# Mutations in a minibinder against a bacterial nucleotidyltransferase

Target, a bacterial nucleotidyltransferase: MNRERIKEIYLDYKKALERLKAALNEDTAKGSIIVDGTIQRFEFCFELAWKLAKALLSFGGIEAGTPRMVVKEAHQANLIKDGQGWIDMLEDRNKTSHIYDEKQALRIYKKIKGSHFKLLSNFCKAVDTDAL

Starting binder: GFLEQLEGLNDRQKARVFEREWLRYLARMARKAAEEGPLSPADERAVRKANRLLIQFVLIKPEAKPKEQREQILRELEEILNQ

Backbone model:
């Protein structure tokens, strides 16, 4: 994995996080589309976070092939803090494929707003792009 | 040695020296494996540790870690390099 590829993923991740933050600042009373859109943006952010962490691990000589293994290795290398929080976030990401009603969607939305966005944002801030 | 090379350097310069010495270490271990056969379990553990130290020191912003943790990372790489 080369430096240019990591920078590309990082820039996309930063943009995705800005879009997720904007969705989280919208009033959910505007309708269920705000909740659904927030979840969709969260899915994209998580995908980029996992790929960025994988690329950073690969730069340091560590290969991991699944999102769960990437989270484990990234935590052991201190790329991410709160390993359990990241596992919880992965589990919620997997649940987004099986949302059947507004109650379930709202529960996931609340987890994104209350917990997951902070983990994703902190990871973005911790990465040293100047070293790349 | 390694720690002496870091005296007077700023964080960016230290990261570049760290990466350079890490690459030299990996090259040395690759030559050892080619000439002497597969690395021992102890050598494999040392390589994995060096890889994690590289990630911690180079790929994470200096301000994201306490100064003492950053200094410990540098000492741990020096121990590996001096094996």
């Amino acid at each position: 994995m080369n430096r240019e590829r990591i920078k590309e993923i990082y820039l996309d991740y930063k943009k995705a996080l800005e879009r997720l933050k904007a969705a989280l600042n919208e009033d959910t009373a505007k309708g269920s589309i705000i909740v659904d859109g927030t979840i969709q943006r969260f899915e994209f952010c998580f995908e980029l976070a996992w790929k960025l962490a994988k690329a950073l691990l690969s730069f340091g000589g560590i290969e991991a092939g699944t999102p769960r293994m990437v989270v484990k290795e990234a935590h052991q290398a201190n790329l991410i803090k709160d390993g359990q929080g990241w596992i919880d976030m992965l589990e919620d990401r997997n649940k987004t494929s099986h949302i059947y009603d507004e109650k379930q969607a709202l529960r996931i939305y609340k987890k994104i707003k209350g917990s997951h966005f902070k983990l994703l944002s902190n990871f973005c801030k911790a990465v040293d792009t100047d070293a790349l | 040695g390694f720690l002496e090379q870091l005296e007077g350097l700023n964080d960016r310069q230290k990261a570049r020296v760290f990466e350079r010495e890490w690459l030299r270490y990996l090259a040395r271990m690759a030559r050892k494996a080619a000439e002497e056969g597969p690395l021992s379990p102890a050598d494999e553990r040392a390589v994995r540790k060096a890889n994690r130290l590289l990630i911690q020191f180079v790929l994470i912003k200096p301000e994201a870690k306490p100064k003492e943790q950053r200094e410990q990372i540098l000492r741990e790489l020096e121990e590996i390099l001096n094996q």

Every structure here, and every gain, loss or tie, is computed rather than measured.

## Ile60 to Met

What happens to affinity when the binder's Ile60 becomes Met?

Prediction: Affinity falls, so the starting design remains the parent, the best design so far. In a binder loop, Ile60 rests against target Asn78 and Leu79. Met keeps Leu79 but trades Asn78 for Ala126, suggesting that a compact, branched side chain fits better than a flexible one.

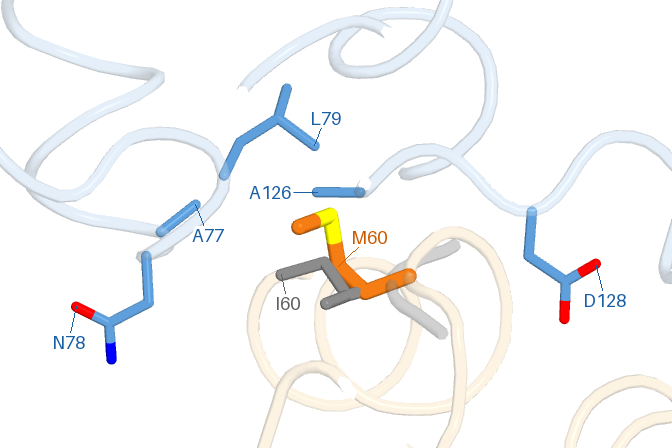
Ile60 to Met, with the old side chain gray, the new one orange and target residues, including Asn78, Leu79 and Ala126, blue. Throughout, dashed lines are the polar contacts of just the one model drawn; the text follows the consensus of the predictions, so the two can differ.

## Val58 to Glu and Ile60 to Trp

Is Val58 to Glu with Ile60 to Trp an upgrade over the parent?

Prediction: No, it is a large downgrade. Val58, in binder helix 3, only grazes target Asp128 and Ala131, and the candidate cannot be placed reliably. Glu might repel Asp128, or Trp might crowd target Asn78 and Leu79, but neither mutation can be blamed alone.

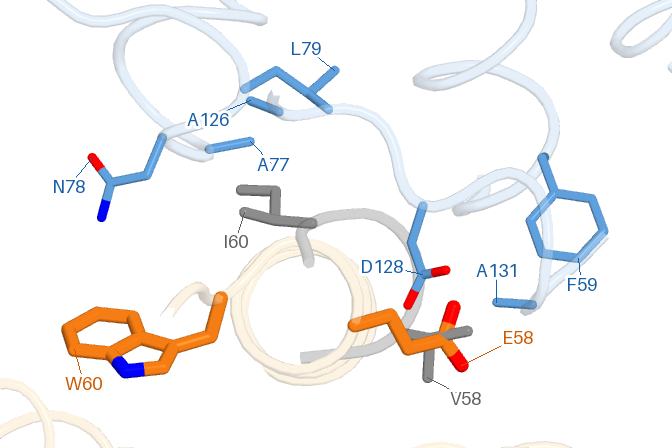
Val58 to Glu and Ile60 to Trp, overlaid on the parent's pose near target Asn78, Leu79, Asp128 and Ala131.

## Leu59 to Lys

In which direction does Leu59 to Lys push binding?

Prediction: Sharply downward. Leu59, in binder helix 3, lies against target Leu56 and Phe59 and makes a backbone hydrogen bond with Asp128. With Lys, no dependable binding arrangement emerges, probably because burying a charge against this hydrophobic patch is costly.

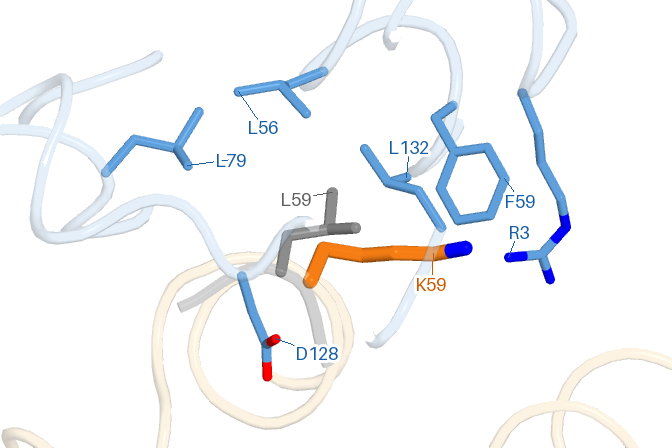
Leu59 to Lys, overlaid on the parent's pose near target Leu56, Phe59 and Asp128.

## Asp11 to His

Would ordering Asp11 to His give me a better binder?

Prediction: Yes, a better binder, which becomes the parent. In binder helix 2, Asp11 has no lasting target contact, while His brushes target Asp128. Removing a negative charge near that acidic residue may matter more than so faint a touch.

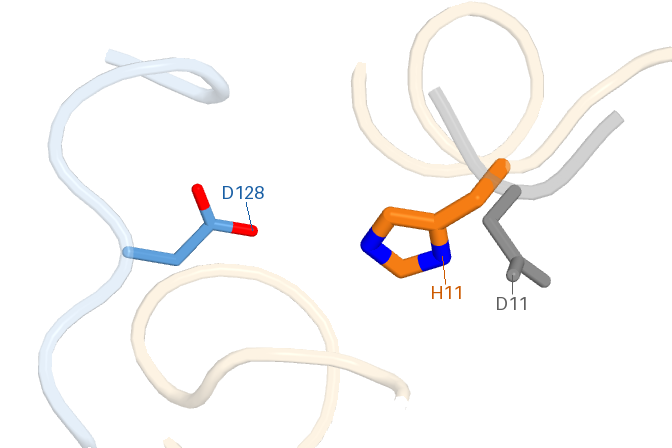
Asp11 to His near target Asp128.

## Lys61 to Ser

Could Lys61 to Ser give the binder a tighter hold?

Prediction: No, the hold stays similar, and the parent keeps Lys. This loop residue lies along target Lys125, Val127 and Asp128 and hydrogen-bonds to the Lys125 backbone. Ser retains only the bond between its own backbone and that of target Ala126. Binder Arg12 also loses its hydrogen bond to the target Asp130 backbone, and binder Leu59 its contact with target Leu132. These lost contacts appear dispensable.

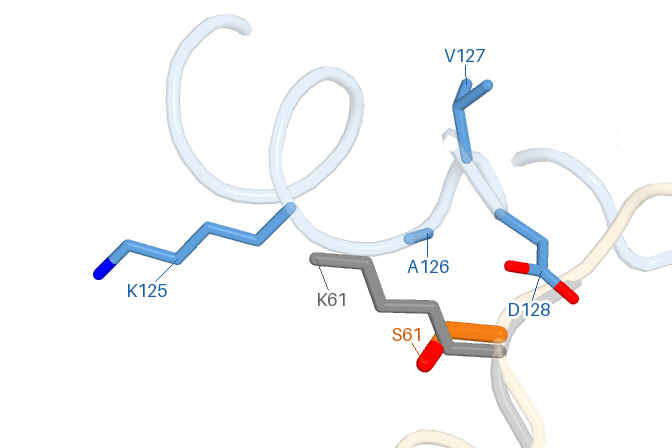
Lys61 to Ser beside target Lys125 through Asp128.

## Glu19 to Trp

What happens to affinity when Glu19 to Trp is introduced?

Prediction: Affinity falls steeply. Glu19, in binder helix 2, forms a salt bridge with target Arg3. Trp instead leans on target Arg3 and Phe59, while binder Lys61 stops packing against target Lys125. The added surface apparently cannot replace the charge pair.

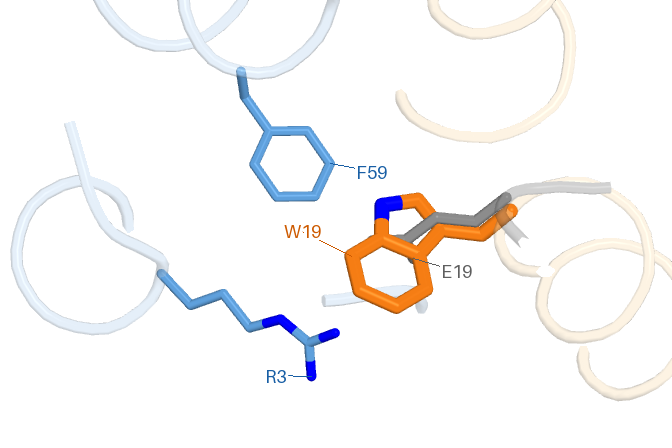
Glu19 to Trp with target Arg3 and Phe59.

## Lys61 to Pro

Is Lys61 to Pro an upgrade for binding?

Prediction: No, it is a large downgrade. Pro touches target Ala126, Val127 and Asp128 but loses the hydrogen bonds to Lys125 and Ala126. Binder Arg12 and Leu59 lose the same contacts as with Ser. Because Ser keeps the Ala126 bond and is tolerated, that bond is the likely difference: proline has no amide hydrogen to donate, and it constrains the loop.

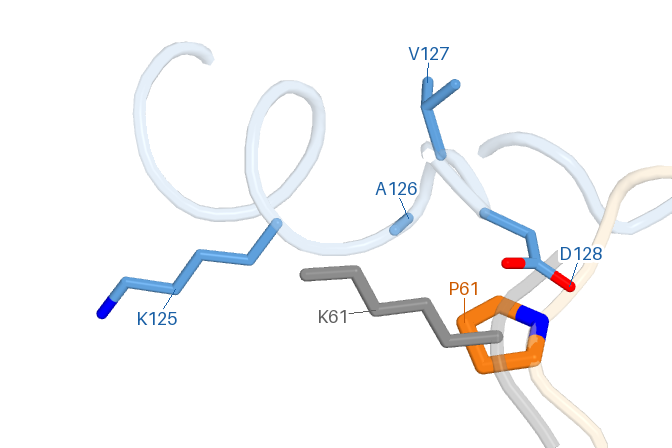
Lys61 to Pro beside target Lys125 through Asp128.

## Leu54 to Val and Lys61 to Glu

In which direction do Leu54 to Val and Lys61 to Glu together push binding?

Prediction: Far downward. In the parent, Leu54 of helix 3 meets target Phe59, but the candidate's placement is too uncertain to read. The shorter Val may fall short of that ring, and Glu may repel target Asp128, though the effects cannot be separated.

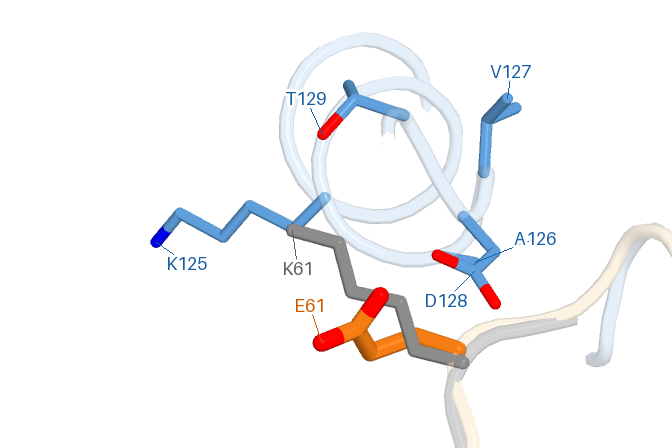
Lys61 to Glu beside target Lys125 through Thr129.

## Trp22 to Phe

Would ordering Trp22 to Phe give me a better binder?

Prediction: No, a much worse binder. Trp22, in binder helix 2, covers target Gly60, and the Phe candidate finds no convincing position on the target. Glycine leaves its backbone exposed, which a broad indole plausibly covers better than a smaller ring.

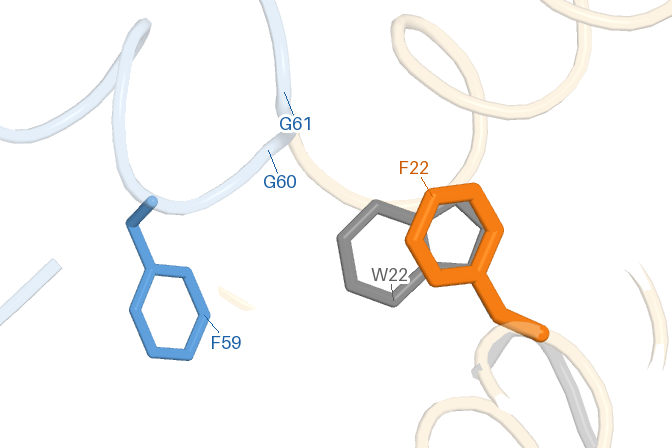
Trp22 to Phe near target Phe59, Gly60 and Gly61.

## Trp22 to Leu

Could Trp22 to Leu tighten the hold on the target?

Prediction: No, the hold is far looser. Leu makes no consistent target contact, and binder Asn51 loses touch with target Ile62. Together with the Phe result, this suggests that position 22 needs tryptophan's size and shape, beyond mere hydrophobicity.

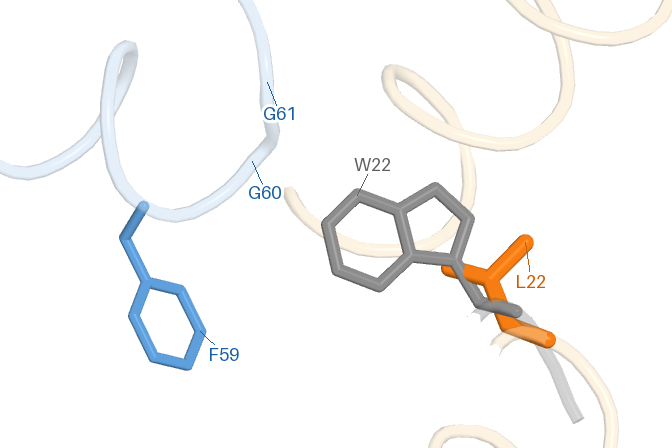
Trp22 to Leu near target Phe59, Gly60 and Gly61.

## Arg12 to Leu and Leu59 to Tyr

What happens to affinity when Arg12 to Leu accompanies Leu59 to Tyr?

Prediction: Affinity falls. Position 12, in binder helix 2, exchanges its hydrogen bond to the target Asp130 backbone for contact with Ala131, while Tyr59 keeps leucine's partners. Binder Arg48 gains a salt bridge with target Glu73, but binder Leu54 and Lys61 lose their packing against target Phe59 and Lys125, respectively. The bulkier Tyr may displace its neighbours, although this candidate does not isolate it.

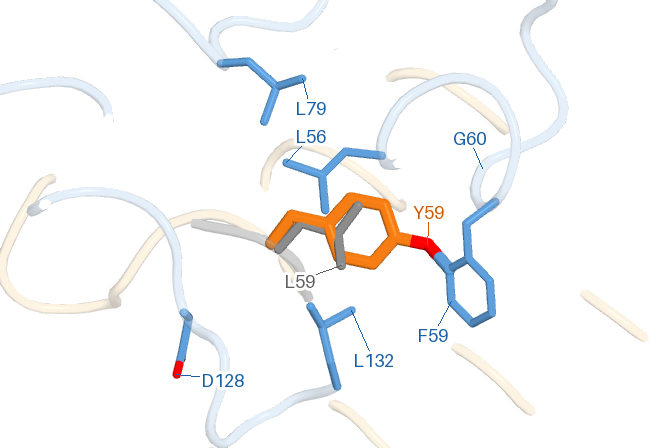
Leu59 to Tyr among target Leu56, Phe59, Asp128 and Leu132.

## Asn10 to Ser

Is Asn10 to Ser an upgrade over the parent?

Prediction: No, it is a sideways move, and Asn stays. Neither residue engages the target steadily from this loop position. Binder Lys61 loses its packing against target Lys125, with no evident cost.

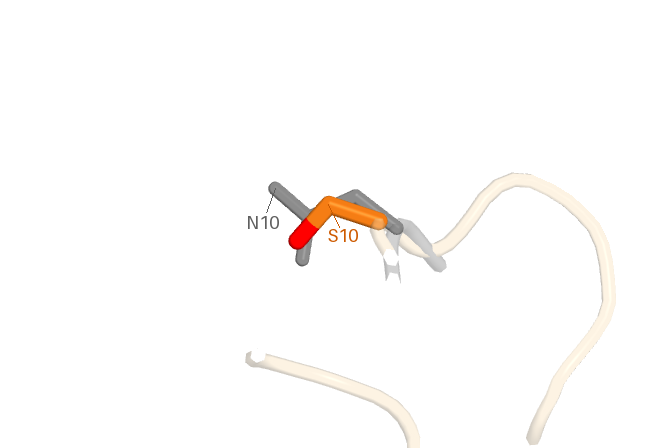
Asn10 to Ser, with no target residue near enough to draw.

## Leu54 to Phe

In which direction does Leu54 to Phe push binding?

Prediction: Strongly upward, and this candidate, still carrying His11, becomes the parent. Leu54 reaches only target Phe59, whereas Phe spans both Phe59 and Gly60. A flat aromatic ring probably suits the neighbouring ring and bare glycine backbone. The gain comes even though binder Leu59 loses contact with target Leu132.

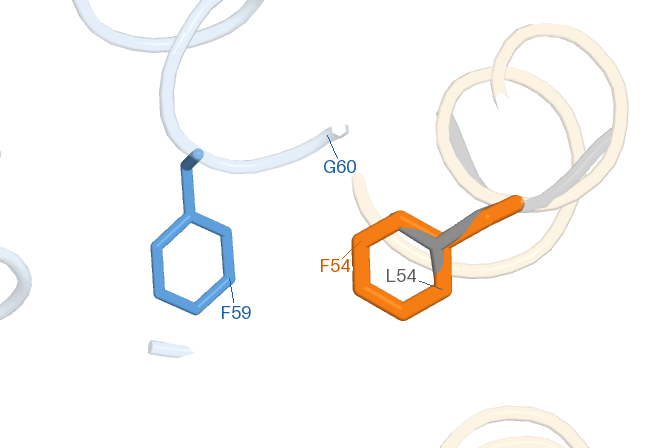
Leu54 to Phe with target Phe59 and Gly60.

## Lys61 to Ser in the Phe54 parent

Would ordering Lys61 to Ser give me a better binder now?

Prediction: No, a roughly equivalent binder, so Lys stays. Ser keeps the backbone bond with target Ala126 and here also touches Asp128, while giving up Lys125 and Val127. Again, the backbone seems to matter more than lysine's long side chain.

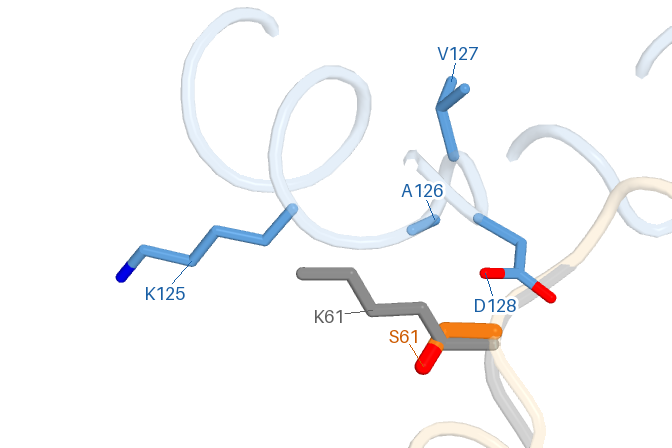
Lys61 to Ser beside target Lys125 through Asp128.

## Ala64 to Leu and Pro66 to Ser

Could Ala64 to Leu with Pro66 to Ser give a tighter hold?

Prediction: Yes, a tighter hold, and both loop mutations join the parent. Ala64 only skims target Lys81, whereas Leu settles against target Ala126. Position 66 has no persistent target contact before or after. The new hydrophobic contact is a plausible cause, but removing proline could also help by freeing the loop.

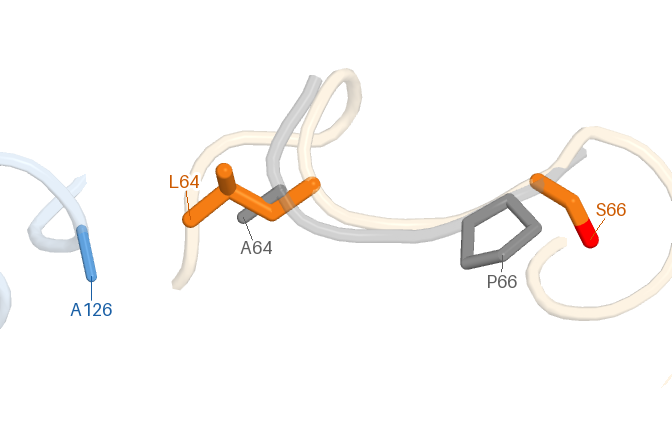
Ala64 to Leu and Pro66 to Ser, with target Ala126.

## Leu59 to Tyr

What happens to affinity when Leu59 to Tyr is introduced alone?

Prediction: Affinity falls sharply, and the parent keeps Leu. Tyr retains the contacts with target Leu56, Phe59 and Asp128, adds Ala131 and Leu132, and hydrogen-bonds to Arg3. These contacts do not explain the loss, though a larger, more polar side chain may strain the fit.

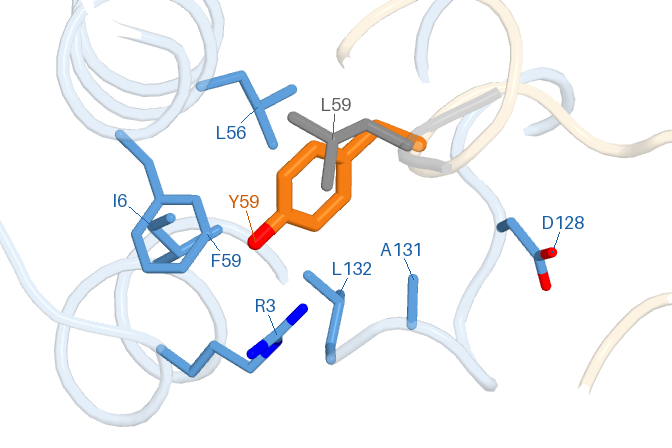
Leu59 to Tyr among target Arg3, Leu56, Phe59, Asp128, Ala131 and Leu132.

## What this target wants from a binder

The best design in the series combines Asp11 to His, Leu54 to Phe, Ala64 to Leu and Pro66 to Ser. It is predicted to bind far better than the start, with a confidently modelled interface.

Final binder: GFLEQLEGLNHRQKARVFEREWLRYLARMARKAAEEGPLSPADERAVRKANRLFIQFVLIKPELKSKEQREQILRELEEILNQ

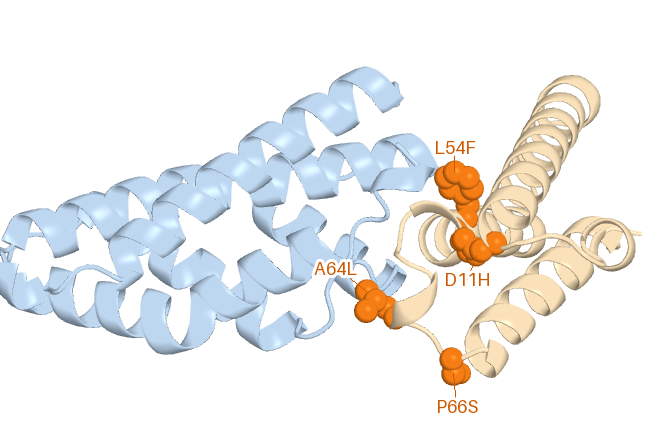
The final complex, with the target pale blue, the binder pale orange and side chains that differ from the start as orange spheres.

The predictions favor broad aromatic cover over target Phe59 and Gly60, supplied by binder Phe54 and Trp22. Nearby, they favor moderately sized aliphatic side chains: binder Leu59 against target Leu56 and Phe59, and binder Ile60 against target Asn78 and Leu79. Binder Asn51, Ile55 and Gln56 extend the helix 3 interface, and binder Arg52 forms a salt bridge with target Glu73, although no candidate varies these positions.

Around this core, the predictions favor an acidic residue at binder position 19 to pair with target Arg3, and His over Asp at position 11 near target Asp128. Binder position 61 accepts Lys or Ser, both of which preserve the backbone bond to target Ala126. Binder Leu64 and Ser66 are favored as a pair.

In the binder, the predictions argue against shrinking Trp22, trading Glu19 for a bulky aromatic, or placing Lys or Tyr at 59, Met at 60 or Pro at 61. Extra contacts alone are a poor guide to predicted affinity, since each side chain also needs the shape and charge to suit its site.